# Mutating a minibinder against a bacterial response regulator

The target comes from an Alphaproteobacteria response regulator containing a CheY-like receiver domain and an AraC-type DNA-binding domain.

Target sequence: MVQFANSTTAVVLVVEDEPLIMLGSVQIVEDLGYIALQATNADEAIVLLEAHPEIVIVFTDIQMAGSMDGLALSNWAANRWPPLRFIIVSGGMRPRLVDMPTDAVFLAKPFKSSAIGRAIEGFRAAS

Starting binder: HKKKKKKKKKKKFIKLAKKIIKFFVKKSKNLDKKDKKIIQKIRDQLMKIVYNTRNPEEVIEKVLKILKENGVDPKEIIKVYFLFEQILDD

This is the structural model for those sequences.
């Protein structure tokens, strides 16, 4: 039996280096009823992951400037914090399943806000 | 049913439009006085759309038109378009 704790607010880390795209991603997460934390590159994301153990989902674009792209960040974070779940988005080439964290959800751009909602619901149902 | 969905969709579009207005107003902090007037004009026009337009799809068209008429970079206009399309989910 899958049980939702309606009073529990999931915390989603949004990793996006484009300011306008960040606005949209944050609104999607908040409109779904979750708390959005924001990082503009992998180094900021790691700092937030270390400081906020309540983060349960990483929502990242693959293509971003900095020390790691979003795919590298996701795989690194998955090994460091094993219960994290990942939504990985790209306008470019789709990564192979084996190159993503286990059970990660990939969304090709353009994607709809409902696809994010279904991914998060899927993670919670699997818990 | 349909009325509740339209009201929720309008609310999301207005919320996004306000965030876009705020983004372009913040961008004016690094511009000279003439560019700030242009951004403030865009802000005023967009606020009128937010308060006067009932149809969310019409909000998208008017926002894009105002951004284009006020010389906003086409790359930014395309991003705004995709942000609105992202939340057009039935």
């Amino acid at each position: 039996m899958v049980q939702f704790a309606n009073s529990t607010t999931a915390v989603v880390l949004v990793v996006e280096d484009e300011p306008l795209i960040m606005l949209g991603s944050v609104q999607i997460v908040e409109d779904l009823g979750y708390i959005a934390l924001q990082a503009t590159n992998a180094d900021e994301a790691i700092v937030l992951l270390e400081a906020h153990p309540e983060i349960v989902i990483v929502f990242t674009d693959i293509q971003m400037a900095g020390s790691m792209d979003g795919l590298a960040l996701s795989n690194w974070a998955a090994n460091r914090w094993p219960p994290l779940r990942f939504i990985i988005v790209s306008g470019g080439m789709r990564p192979r399943l084996v190159d993503m964290p286990t059970d990660a959800v990939f969304l090709a751009k353009p994607f709809k806000s409902s696809a994010i909602g279904r991914a998060i619901e899927g993670f919670r149902a699997a818990s | 049913h349909k009325k509740k969905k339209k009201k929720k969709k309008k609310k999301k579009f207005i919320k996004l439009a306000k965030k876009i207005i705020k983004f372009f107003v913040k961008k004016s902090k690094n511009l000279d006085k003439k560019d700030k007037k242009i951004i403030q004009k865009i802000r005023d026009q967009l606020m009128k759309i937010v308060y006067n337009t009932r149809n969310p799809e019409e909000v998208i068209e008017k926002v894009l038109k105002i951004l284009k008429e006020n010389g906003v970079d086409p790359k930014e206009i395309i991003k705004v378009y995709f942000l609105f399309e992202q939340i057009l989910d039935d």

All structures and binding outcomes here are computed predictions, untested by experiment.

## L16F, E76N and E85K

In the starting binder, L16 touches target Q27, E76 rests against target L20, and E85 forms a salt bridge with target K112. Adding L16F, E76N and E85K should make binding far weaker. No reliable pose emerges. Repulsion between K85 and target K112 is a reasonable suspect, though the mutations cannot be separated.

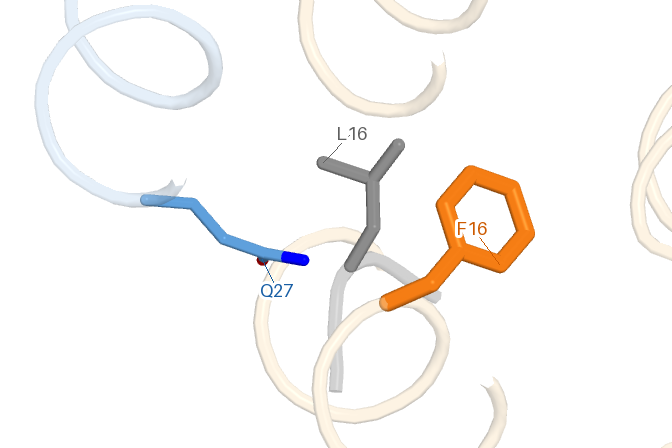
L16F overlaid on the earlier pose near target Q27, with the old side chain gray, the new orange and the target blue. These views use one predicted model apiece and draw its polar contacts as dashes; the text counts only contacts that most of the models share.

## K19R

Binder K19 lies against target L23 and pairs with target E30. The predicted outcome of K19R is a gain in binding, making this the best design so far. Arginine keeps the salt bridge and now leans on target Q27, perhaps because its broad guanidinium group spans these polar neighbors better.

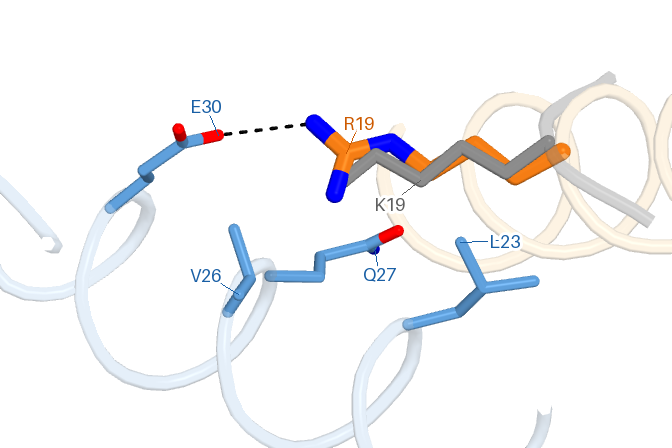
K19R beside target L23, Q27 and E30.

## E85D, L88P and D89M

Binder E85 and L88 now only graze target K112, while D89 touches it and hydrogen-bonds to target S114. Following E85D, L88P and D89M, the binder is expected to bind far more weakly. Its placement is uncertain, but methionine cannot reproduce aspartate's hydrogen bonds, and proline may distort the tail.

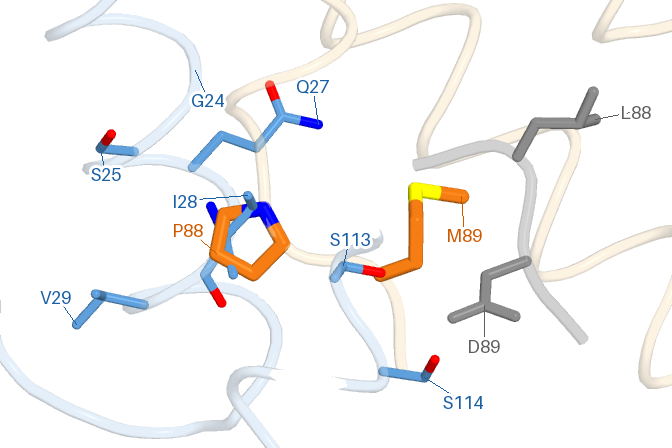
D89M and L88P overlaid on the earlier pose, with target I28, S113 and S114.

## K15Q, R19Y and D89T

Binder K15 and R19 pair with target D31 and E30 respectively, and D89 holds target S114. With K15Q, R19Y and D89T in place, predicted binding is much worse. There is no trustworthy pose, though removing the positive charges facing this acidic patch is a plausible cause.

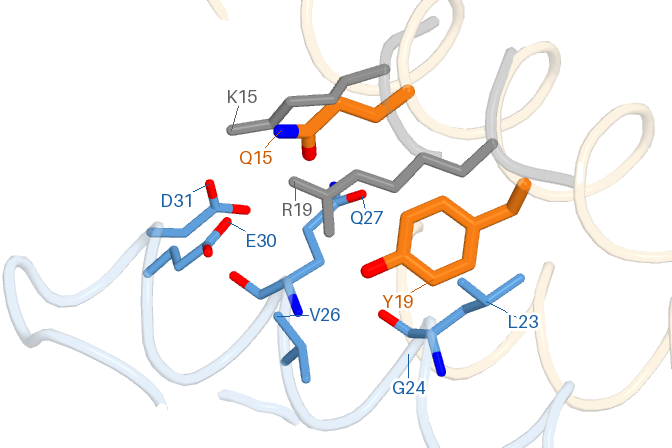
R19Y and K15Q overlaid on the earlier pose near target Q27, E30 and D31.

## K12E, F23Y and D89I

Binder K12 touches target D31, F23 covers target P19, L20 and L23, and D89 bonds to target S114. Due to K12E, F23Y and D89I, the modelled interaction is undermined. Tyrosine keeps the ring's contacts, but E12 brings a like charge near D31 and I89 loses S114. Any of the three could contribute.

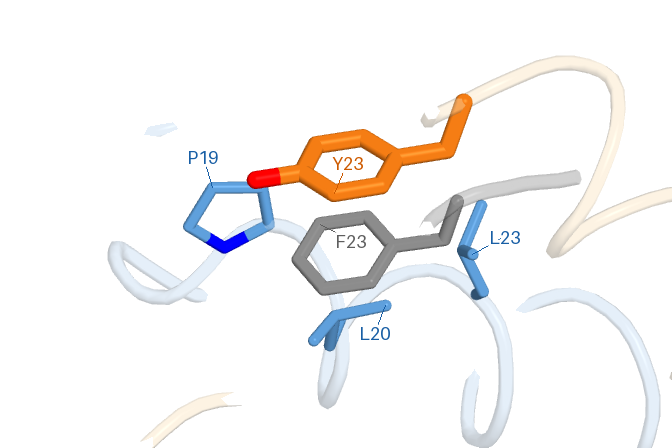
F23Y against target P19, L20 and L23.

## K12R

Besides touching target D31, binder K12 hydrogen-bonds through its backbone to target Q27. Adding K12R should leave binding about the same, so lysine stays. Arginine makes the same contacts, and a backbone bond presumably cares little about the side chain.

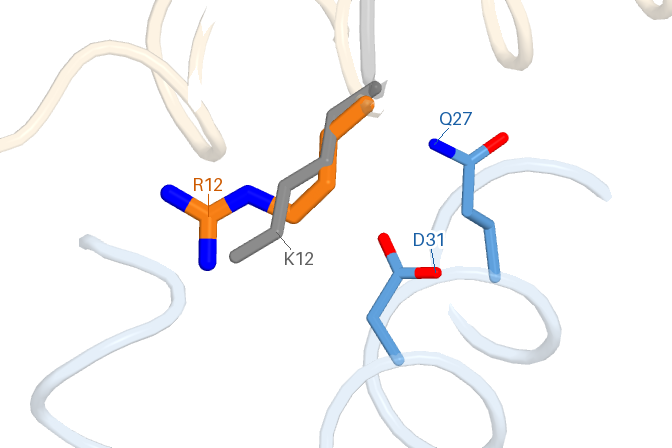
K12R beside target Q27 and D31.

## K15A

Binder K15 lies along target Q27 and pairs with target D31. The computed outcome of K15A is a loss of binding strength. Alanine scarcely reaches Q27 and cannot form the salt bridge, suggesting that a long, positive side chain matters here.

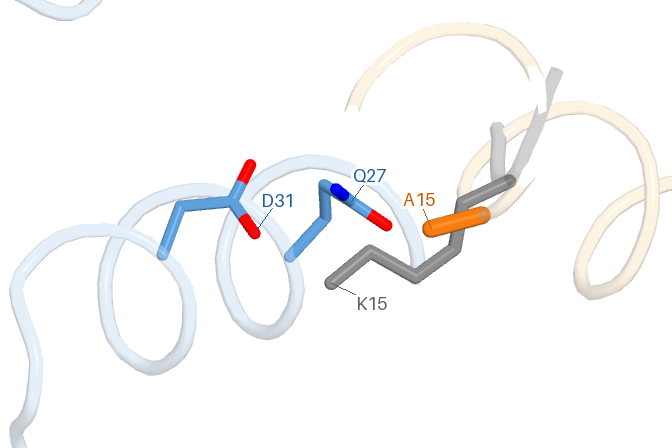
K15A beside target Q27 and D31.

## L83W

Binder L83, on helix 4, sits against target L20, I21 and G24. Following L83W, the binder is predicted to bind far more weakly. No convincing pose remains, probably because the indole is too bulky for such a close approach between helices.

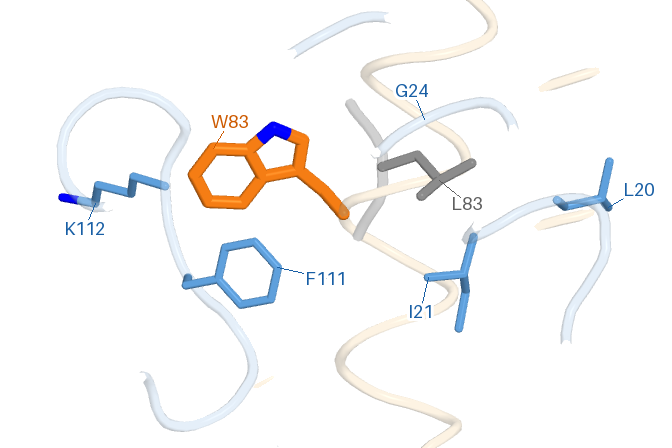
L83W near target L20, I21 and G24.

## K79L, L83V and I87F

Binder K79 pairs with target E18 and, like L83, contacts target L20 and I21, while I87 merely brushes target Q27, I28 and S113. With K79L, L83V and I87F in place, predicted binding is far better, and all three are carried forward.

L79 keeps its neighbors without the salt bridge, V83 touches only I21, and F87 settles against Q27 and I28. Binder E76, V80 and F82 also gain contacts. A closer hydrophobic fit along helix 4 seems likely, though no single mutation can take the credit.

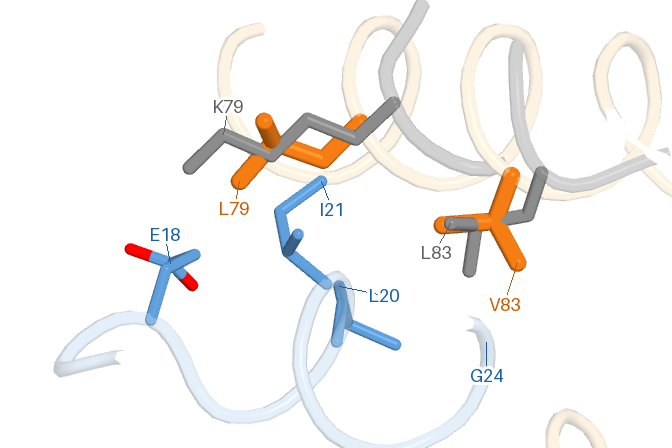
K79L and L83V facing target E18, L20, I21 and G24.

## K12R and K15P

Binder K12 and K15 both contact target Q27 and D31. Due to K12R and K15P, the interaction is expected to weaken. R12 takes over the D31 salt bridge and reaches target S113, but binder L16 loses its backbone bond to Q27. Since K12R alone was neutral earlier, proline disturbing helix 1 is the likelier cause.

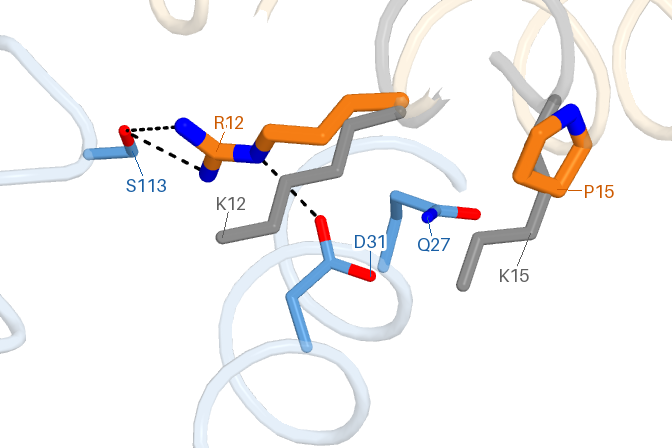
K12R and K15P with target Q27, D31 and S113.

## F23M

Binder F23 covers the hydrophobic patch of target P19, L20 and L23. Introducing F23M should make binding much weaker. Methionine touches the same residues, although binder F24 and F82 lose contacts. That hardly explains so large a drop; perhaps a rigid ring steadies the interface as a flexible chain cannot.

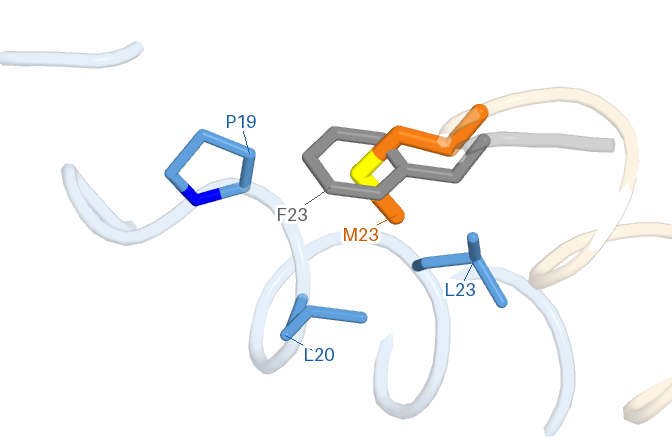
F23M against target P19, L20 and L23.

## K12E and L79F

Binder K12 adjoins target D31, and L79 contacts target E18, L20 and I21. The predicted outcome of K12E with L79F is a large loss of binding. The variant cannot be placed reliably, so repulsion from D31 and crowding by the new ring remain conjectures.

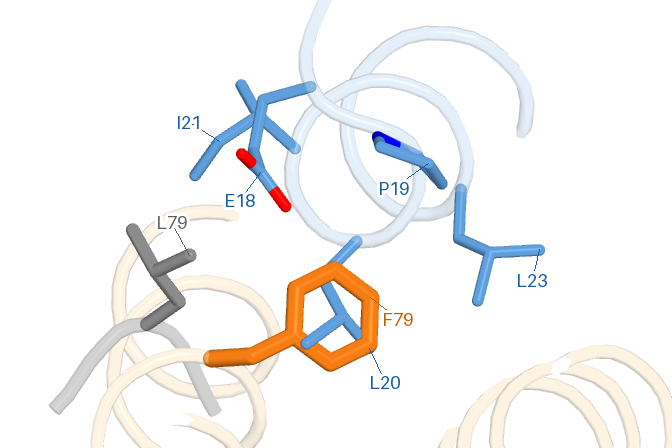
L79F overlaid on the earlier pose near target E18, L20 and I21.

## K15P and L88I

Binder K15 pairs with target D31, while L88 skims target K112. Following K15P and L88I, the binder is expected to bind more weakly. I88 gains a backbone bond to K112, but the salt bridge goes, as do the backbone bonds from binder K12 and L16 to target Q27. Proline again looks responsible.

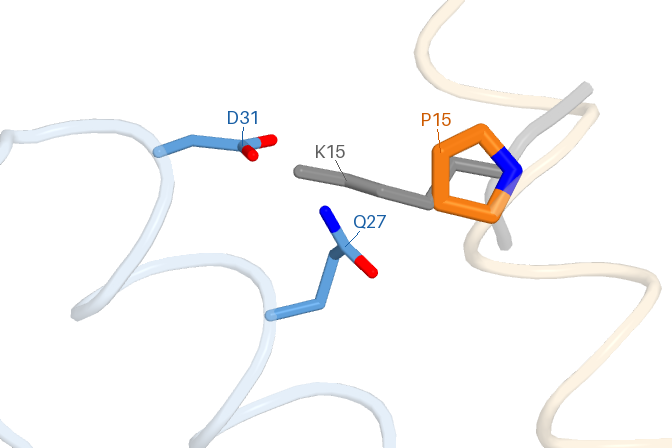
K15P beside target Q27 and D31.

## F23N and D90I

Binder F23 rests on target P19, L20 and L23, whereas the terminal D90 hardly meets target K112. With F23N and D90I in place, modelled binding is far worse. No dependable pose results. Small, polar asparagine probably covers the hydrophobic patch poorly, though D90I may contribute.

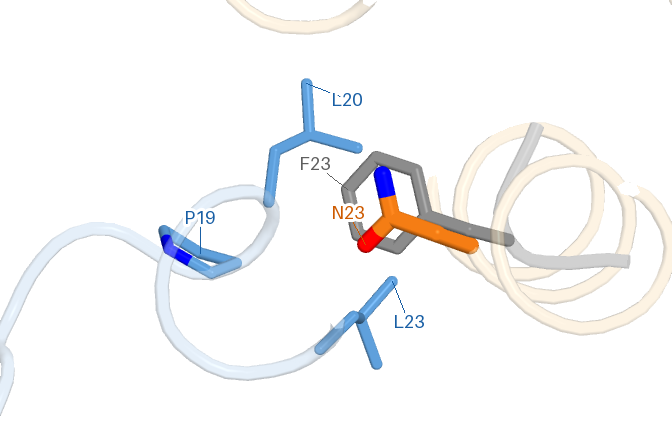
F23N near target P19, L20 and L23.

## L16I and E85Y

Binder L16 contacts target Q27, and E85 forms a salt bridge and a backbone bond with target K112. Due to L16I and E85Y, the predicted interaction is reinforced, and this becomes the best design so far. I16 keeps leucine's contacts, while Y85 spreads across target P110, F111 and K112. Aromatic packing on this loop may outweigh the lost bonds, but neither mutation is tested alone.

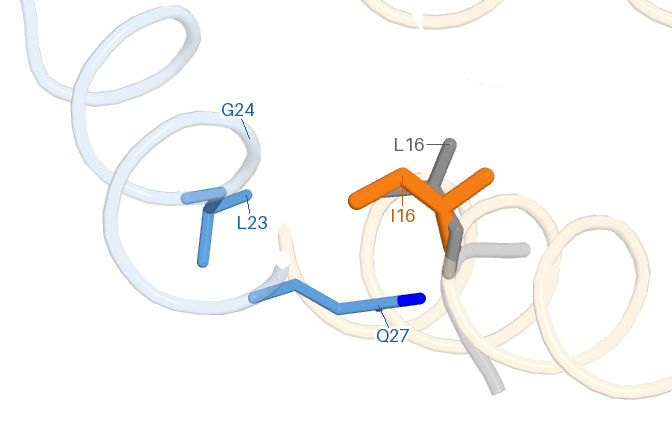
L16I beside target L23, G24 and Q27.

## K15R

Binder K15 still touches target Q27 and pairs with target D31. Adding K15R should make no real difference to binding, and it is not kept. Arginine reproduces both contacts, so either positive side chain seems to serve.

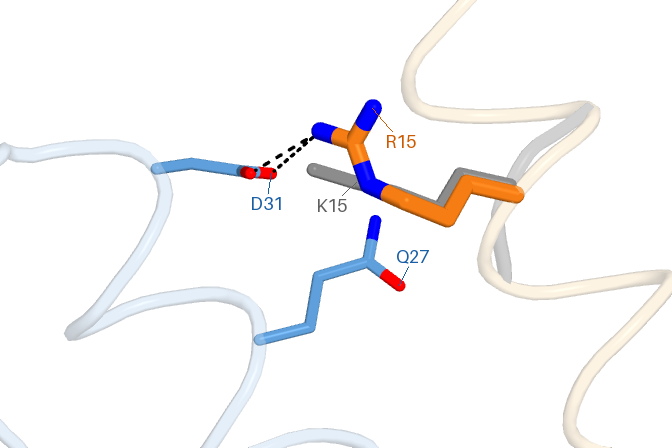
K15R beside target Q27 and D31.

## K15R, E76T and D89E

Binder K15 pairs with target D31, E76 touches target L20, and D89's backbone bonds to target K112. The computed outcome of K15R, E76T and D89E is weaker binding. E89 keeps its bond, but R15 and T76 make no steady contact, and helix 1 loses its backbone bonds to target Q27. As K15R alone is neutral, the other mutations or the combination probably shift the binder.

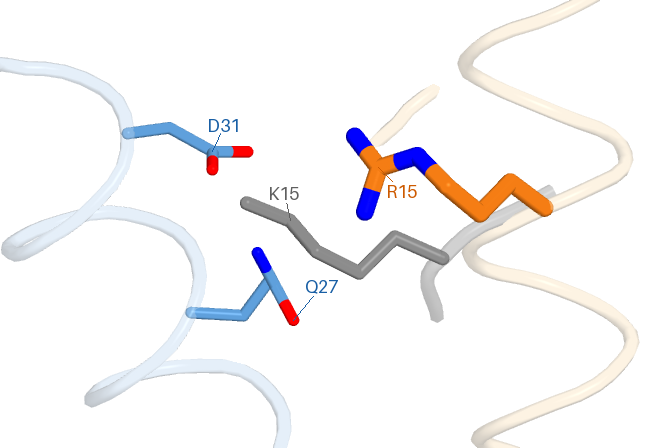
K15R with target Q27 and D31.

## K12N and K15R

Binder K12 and K15 share target Q27 and D31. Following K12N and K15R, the binder is predicted to bind about as strongly as before, and neither is kept. The contacts persist and N12 adds a hydrogen bond to D31, suggesting that position 12 need not be positive.

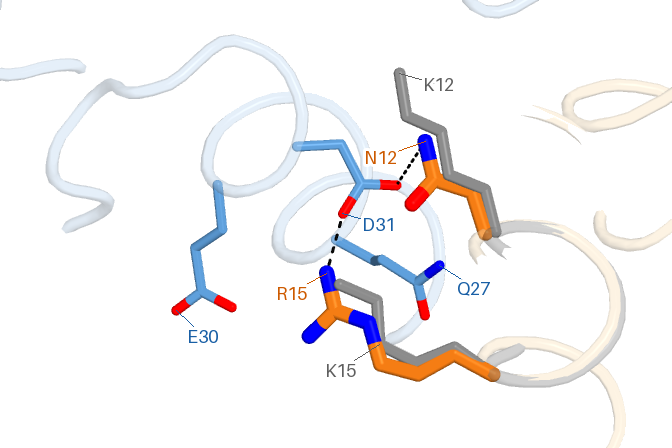
K12N and K15R near target Q27, E30 and D31.

## What this target wants

The best design overall carries L16I, K19R, K79L, L83V, E85Y and I87F. It has a confidently modelled interface and is predicted to bind far better than the start.

Final binder: HKKKKKKKKKKKFIKIAKRIIKFFVKKSKNLDKKDKKIIQKIRDQLMKIVYNTRNPEEVIEKVLKILKENGVDPKEIILVYFVFYQFLDD

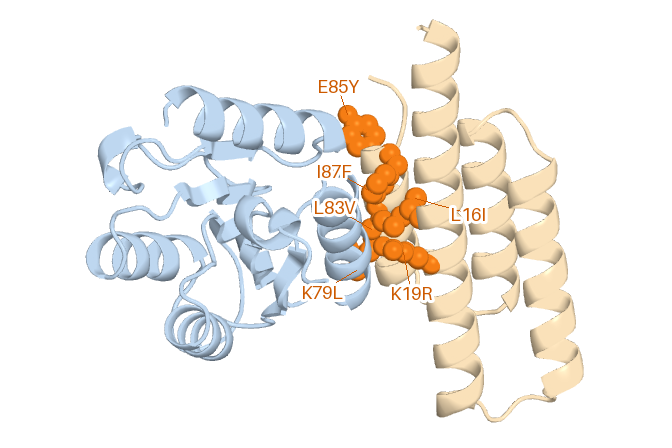
The final complex, with the target pale blue, the binder pale orange and the mutated side chains as orange spheres.

On binder helix 1, the predictions favor lysine or arginine at 15 and arginine at 19, facing target D31 and E30. They also favor an intact helix presenting the backbone of 12 and 16 to target Q27, and phenylalanine at 23 over target P19, L20 and L23.

On helix 4, where the gains come from combined mutations, they favor modest aliphatic side chains at 79 and 83 against target I21. Aromatic rings suit 85, on the target's P110–K112 loop, and 87, beside target Q27 and I28.

The clearest things to avoid, by prediction, are tryptophan at binder position 83, losing the ring at 23 and trimming 15 to alanine. Proline at 15 and glutamate at 12 also look unfavorable, though both appear only alongside other mutations.